Design review of a minibinder against a Robiginitomaculum DUF1318 protein

A leucine on one of the target's helices marked the middle of this site, offering a hydrocarbon side chain on a surface rich in lysine and arginine. The target was a DUF1318 domain-containing protein from Robiginitomaculum sp., possibly just one domain of it, and the binder was a helical minibinder of 76 residues. All structures were computer models, and all effects on binding were predicted from them rather than measured.

Target sequence: MMKLATKFTSAVLALSLSVGGFALSASYASVAMAQTTSSKAIVDQAKTDNLVGERIDGYLALVNANAPAHVQAAVNEINIRRKSVYTKLARSGGTEVAVIARLSGEKLIAKAAPSTKIMGDDGVWRTR

Starting binder: SAEERARAMKEVIIEMIKSIDEVMGMDREEMEAWLKRKLRELLKKYGVKGVSKEKFNRMISELMELAQIIREAANN

Computed backbone of the complex, before any changes:
């Protein structure tokens, strides 16, 4: 006869009260890291599917406007994080965000997988 | 001067981005050594004199923080 795995969950709940403060702090950090990883995984798959590409200005863009909503959300999240990084580097280096973003975009395109959609200065998507 | 130190910092940051593949493979001690080497080279290049050990170490601490930000961003 089949064994049910549901009996194990009751014991775990009994322990949560004694370490709630530490567990909550760890949970918040774990959720933030997991959310970032999920968006990267979505974007990596979307690049493979030619739904998302790398622009030379340092940001992701949708190749096709019909991309699923969760792909659009992942692109937006990654671009917000990229802009935050570029801004901090630009401030620390005494230069413009666009200069850092462009340099990063050139590197990201150079590292891209051969099938990745890329957009140069002319605004045209190409496969490389 | 402060301007020349800022120019050196800018160029170390640019070099980290250009060398991201190499930087991603470094542990903390390797990163610190790499940054110290690059900063010394650029301070020499721009003729920066009289940088105290304390100021040099503060510049390295800032670059180490930026390197962590770059590494976290590259894993996104």
């Amino acid at each position: 006869m089949m064994k049910l795995a549901t009996k194990f969950t009751s014991a775990v709940l009994a322990l949560s009260l004694s370490v709630g403060g530490f567990a909550l702090s760890a949970s918040y950090a774990s959720v933030a890291m997991a959310q970032t990883t999920s968006s990267k995984a979505i974007v990596d798959q979307a690049k493979t599917d030619n739904l998302v590409g790398e622009r030379i200005d340092g940001y992701l863009a949708l190749v096709n406007a019909n991309a699923p909503a969760h792909v659009q959300a992942a692109v937006n999240e990654i671009n917000i994080r990229r802009k935050s990084v570029y801004t901090k580097l630009a401030r620390s280096g005494g230069t413009e965000v666009a200069v850092i973003a462009r340099l990063s975009g050139e590197k990201l395109i150079a590292k891209a997988a051969p099938s990745t959609k890329i957009m140069g200065d002319d605004g045209v998507w190409r496969t490389r | 001067s402060a301007e020349e130190r800022a120019r050196a910092m800018k160029e170390v940051i640019i070099e980290m981005i250009k060398s991201i593949d190499e930087v991603m493979g470094m542990d903390r001690e390797e990163m610190e050594a790499w940054l110290k080497r690059k900063l010394r080279e650029l301070l020499k290049k721009y003729g920066v004199k009289g940088v105290s050990k304390e100021k040099f170490n503060r510049m390295i601490s800032e670059l180490m923080e930026l390197a962590q930000i770059i590494r976290e961003a590259a894993n996104n």

That leucine was the target's Leu89. From the binder's first helix, Ile13 lay against it and Ser92, while Ile14 and Ile17 met the target's Leu103. From the binder's third helix, Leu66 and Ile70 also covered Leu89, and Ile69 and Ala73 rested on the target's Val85. Each trial edited the best binder so far, called the parent.

The first trial changed isoleucine 69 to alanine, giving a binder predicted to hold the target more avidly than the parent. The isoleucine had pressed against the target's Val85, whereas the alanine only grazed Val85 and Lys88. The contacts alone did not explain the gain, though a small side chain with a strong preference for helices may have let the third helix sit more comfortably. Ala69 was carried forward.

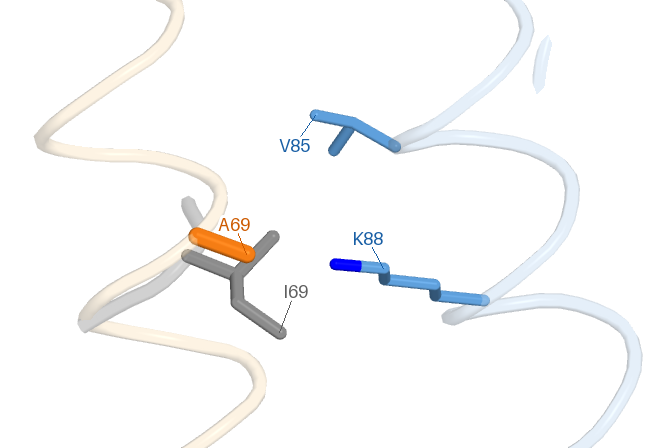
Isoleucine 69 to alanine beside Val85 and Lys88, with the old side chain in gray, the new one in orange and target residues in blue. Dashes in these pictures mark polar contacts in a single prediction; the text follows the consensus of the predictions, so the two can differ.

Upon changing glutamate 62 to leucine, the complex was predicted to form far less readily. Glu62, in the third helix, had lain against the target's Ser92 and hydrogen-bonded to it. Leucine, with no polar group to offer a serine hydroxyl, made only glancing contact. The lost hydrogen bond probably accounted for much of the drop, and Glu62 stayed.

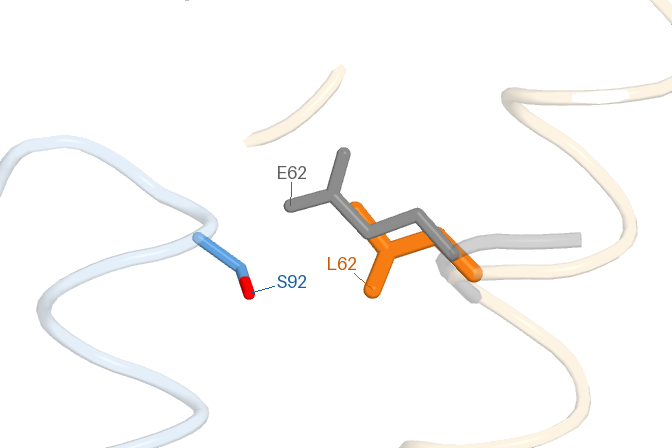
Glutamate 62 to leucine beside the target's Ser92.

After asparagine 76 to leucine, predicted binding improved. This residue ended the binder, just past the third helix, and as asparagine it had only brushed the target's Lys40, Ile78 and Arg81. Leucine settled against Ile78, Arg81 and Arg82, and a backbone hydrogen bond to Arg82 appeared. The binder's Asn75 gained a backbone hydrogen bond with Lys40, while its Asp21 lost a salt bridge to Lys111. Arginine has a hydrocarbon stem beneath its charged tip, which may explain why leucine suited this patch. The edit joined the parent.

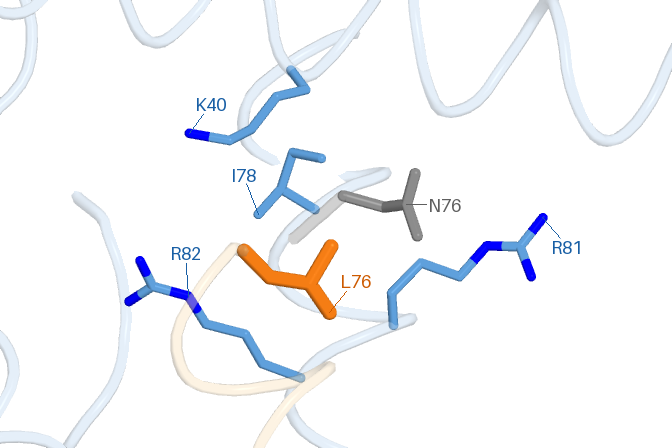
Asparagine 76 to leucine near the target's Lys40, Ile78, Arg81 and Arg82, with the old binder superimposed on the new pose.

With leucine 66 to lysine, the binder was expected to bind far less avidly than the parent. Leu66 had spanned the target's Lys88, Leu89 and Ser92. Lysine kept the first two, but Ser92 lost its contact with this position, its packing with the binder's Ile13 and its hydrogen bond to Glu62. A positive charge was probably ill suited to a spot between a leucine and another lysine. Leu66 was retained.

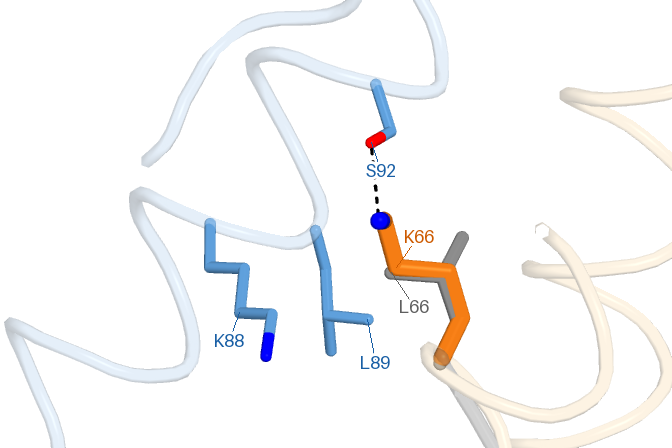
Leucine 66 to lysine among the target's Lys88, Leu89 and Ser92.

Upon changing glutamate 65 to arginine, the modelled complex formed about as readily as before. Glu65, in the third helix, had made no persistent contact with the target, and arginine brought a like charge near the target's Lys88. Any repulsion seemed to cost little, perhaps because both flexible side chains could turn toward water. The parent was unchanged.

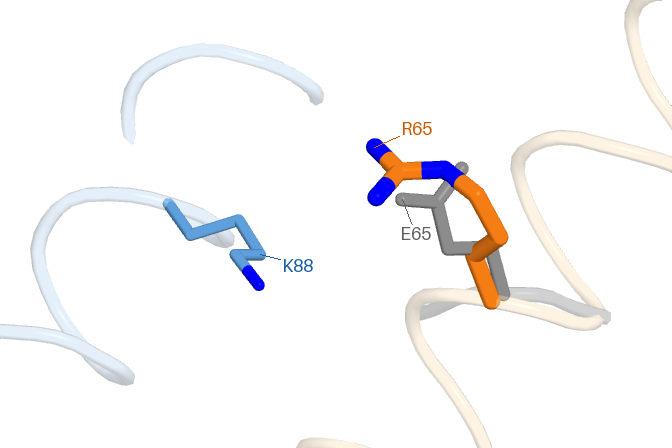
Glutamate 65 to arginine near the target's Lys88.

Predicted binding after glutamate 65 to methionine remained comparable. Like the glutamate, methionine found no lasting partner on the target. Acidic, basic and nonpolar side chains had now fared alike here, suggesting that the position lay outside the working interface. Glu65 stayed.

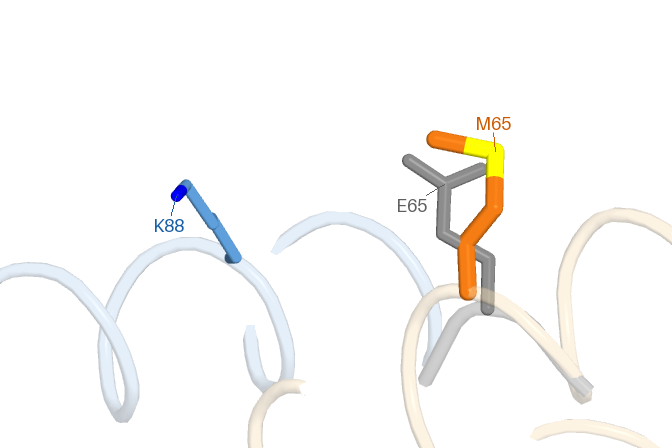
Glutamate 65 to methionine, with the target's Lys88 drawn.

The binder with leucine 66 to tyrosine was predicted to bind far less avidly. Tyrosine reached the target's Leu89 and Ser92 but no longer Lys88. The binder's first helix also lost packing, Lys10 with Thr95, Ile13 with Leu89 and Ile14 with Leu103. The larger, rigid ring may have wedged that helix away from the target. Since lysine had also disturbed its neighbours, leucine's shape seemed to matter along with its lack of charge, and it was kept.

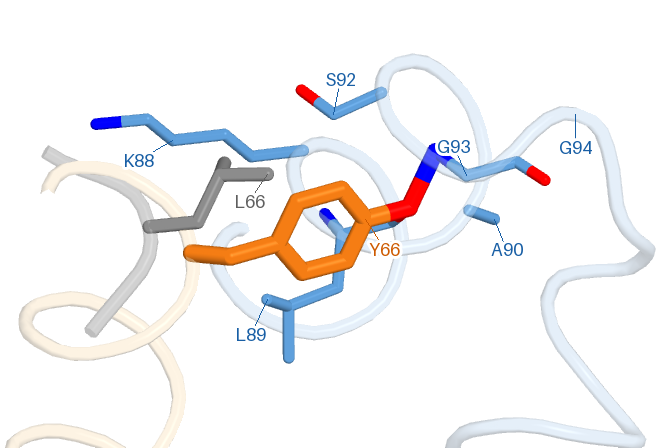
Leucine 66 to tyrosine near the target's Lys88, Leu89, Ala90, Ser92, Gly93 and Gly94.

Upon changing alanine 2 to glutamate together with alanine 74 to phenylalanine, the complex was predicted to form more readily. Position 2, at the start of the first helix, had no stable target contact in either form. Near the end of the third helix, Ala74 had made a backbone hydrogen bond with the target's Lys111, whereas Phe74 nestled against Ser104, Lys107, Leu108 and Lys111. The binder's Asp21 regained its salt bridge, Ile17 reached Leu89 and Ala69 closed on Val85, although Leu76 stopped packing against Arg82. A leucine and lysine stems make a plausible seat for an aromatic ring, but neither edit was tested alone, so the gain belonged to the pair. Both were carried forward.

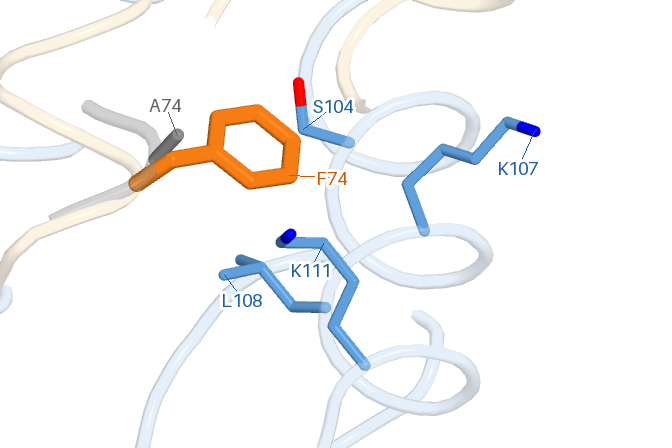
Alanine 74 to phenylalanine among the target's Ser104, Lys107, Leu108 and Lys111.

After isoleucine 14 to valine, computed binding remained comparable. The shorter branched side chain still rested on the target's Leu103, so the missing carbon appeared dispensable. A salt bridge also formed between the binder's Glu65 and the target's Lys88, with no evident net benefit. The parent kept Ile14.

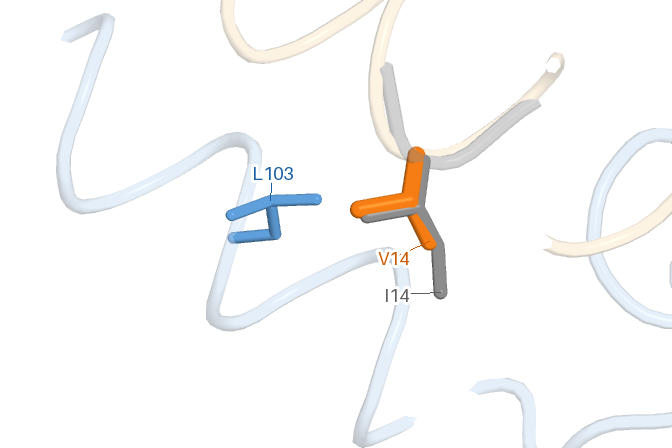
Isoleucine 14 to valine beside the target's Leu103.

Combining methionine 24 to leucine with leucine 66 to lysine gave a binder expected to bind far less avidly than the parent. Met24, in the first helix, had no regular target contact, and Leu24 merely skimmed the target's Lys111. Lys66 stayed against Lys88 and Leu89 and traded packing on Ser92 for a hydrogen bond. The binder's Lys18 gained contact with Leu103, but Ile13 parted from Ser92, Ile17 from Leu89 and Ile70 from Tyr86. Given its earlier result alone, the lysine was the likelier cause. Neither edit was kept.

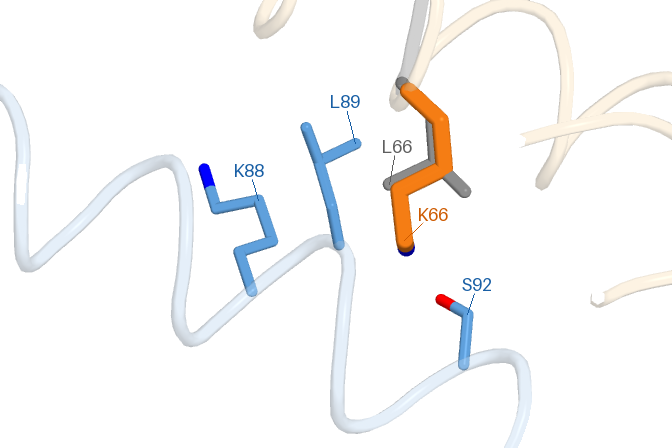
Leucine 66 to lysine near the target's Lys88, Leu89 and Ser92, with the old binder superimposed on the new pose.

Upon pairing isoleucine 14 to valine with alanine 73 to leucine, the modelled complex formed about as readily as the parent's. Val14 again met the target's Leu103, and Leu73 extended alanine's contact with Val85 to Arg82 and Tyr86. The binder's Lys18 picked up Leu103 and its Ile20 picked up Lys111, but Ile17 left Leu89 and Ile100, and Ala69 left Val85. The gains and losses may have cancelled, and the parent stood.

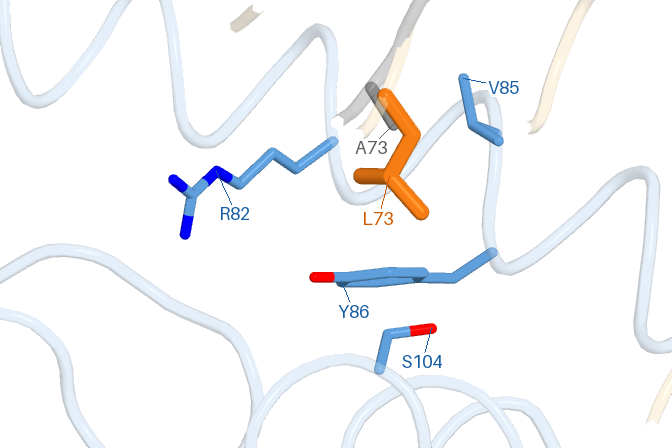
Alanine 73 to leucine near the target's Arg82, Val85, Tyr86 and Ser104.

Leucine 66 to lysine was then tried alone in the current parent, and predicted binding deteriorated. Lysine stayed against the target's Leu89 and hydrogen-bonded to the backbone of Lys88, but no longer packed against Lys88 or Ser92. The binder's Lys10 lost Thr95, and Ile13 again lost Ser92. The penalty was less severe than before, yet a hydrogen bond apparently could not replace leucine's fit. Leu66 remained.

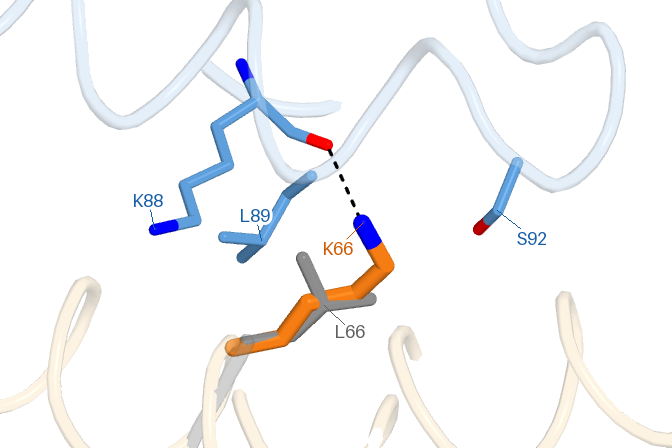
Leucine 66 to lysine beside the target's Lys88, Leu89 and Ser92.

With glycine 50 to threonine, the binder was expected to bind about as avidly as the parent. The position lay in a binder loop, and neither residue engaged the target. Threonine restricts the backbone more than glycine does, but the interface seemed indifferent. The edit was not adopted.

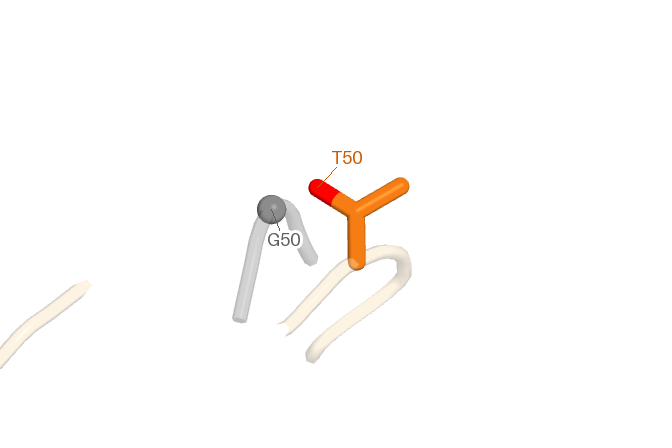
Glycine 50 to threonine, with no target residue close enough to draw.

Upon changing alanine 73 to leucine alone, the complex was predicted to form about as readily as before. Leucine again added the target's Arg82 and Tyr86 to Val85, with the same gains at the binder's Lys18 and Ile20 and the same losses at Ile17 and Ala69. The rearrangement therefore did not require Val14. Extra bulk here seemed to redistribute the packing without strengthening it, and Ala73 stayed.

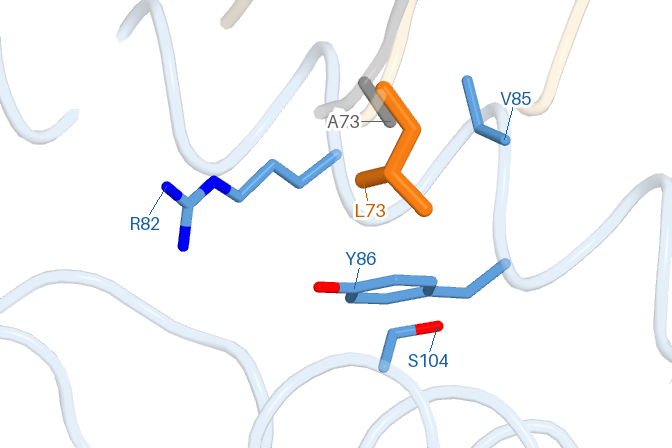
Alanine 73 to leucine, with the target's Arg82, Val85, Tyr86 and Ser104 drawn.

Computed binding after asparagine 75 to leucine remained comparable. Both residues, at the end of the third helix, hydrogen-bonded to the target's Lys40 through the backbone, which probably made the side chain unimportant. Asn75 was retained.

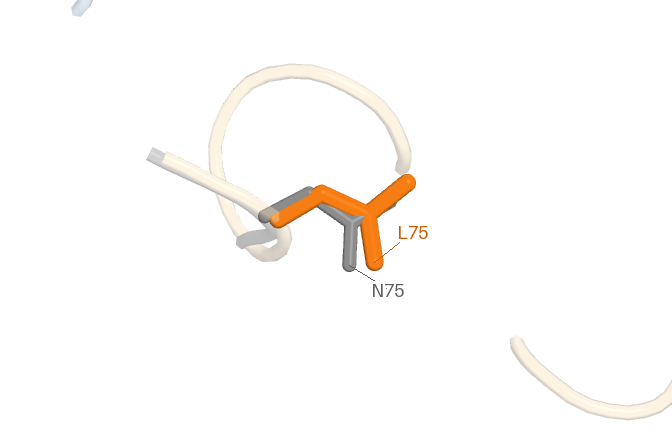
Asparagine 75 to leucine, with no target residue near enough to be shown.

The binder with methionine 31 to leucine was predicted to bind about as avidly as the parent. This conservative edit fell in the second helix, where neither side chain made sustained contact with the target. Met31 stayed.

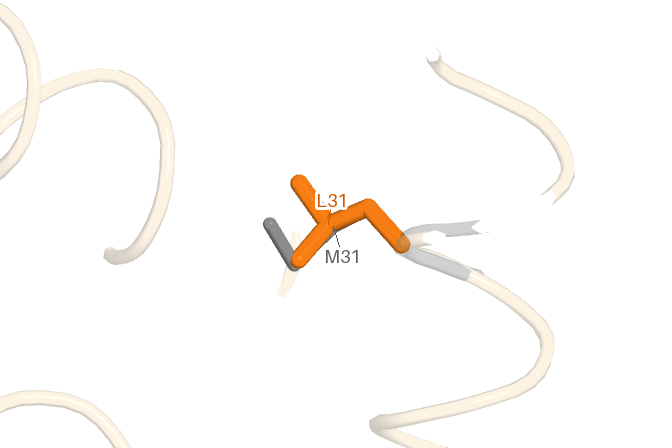
Methionine 31 to leucine, with no target residue within drawing range.

The best design overall carried alanine 2 to glutamate, isoleucine 69 to alanine, alanine 74 to phenylalanine and asparagine 76 to leucine. It was predicted to bind far better than the starting binder, and its interface was modelled with confidence.

Final binder: SEEERARAMKEVIIEMIKSIDEVMGMDREEMEAWLKRKLRELLKKYGVKGVSKEKFNRMISELMELAQAIREAFNL

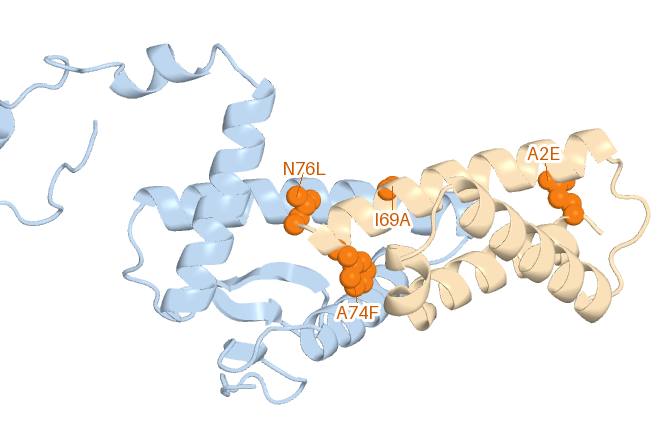
The whole final complex, with the target in pale blue, the binder in pale orange and side chains that differ from the start as orange spheres.

The predictions favored an aliphatic centre, with the binder's Ile13, Ile17, Leu66 and Ile70 covering the target's Leu89, and isoleucine or valine at binder position 14 against Leu103. They favored glutamate at 62 to hydrogen-bond with the target's Ser92, alanine at 69 over Val85, and leucine at 76 by Arg81 and Arg82. Phenylalanine at 74 against the target's Leu108 and nearby lysines was favored too, though only tested alongside Glu2. At the rim, the binder's Asp21 and Glu72 paired with Lys111 and Arg81, but neither was varied. The edits tried at binder positions 31, 50, 65, 73 and 75 made little predicted difference. Those to avoid were lysine or tyrosine at 66 and leucine at 62, all of which disturbed contacts around the target's Leu89 or Ser92.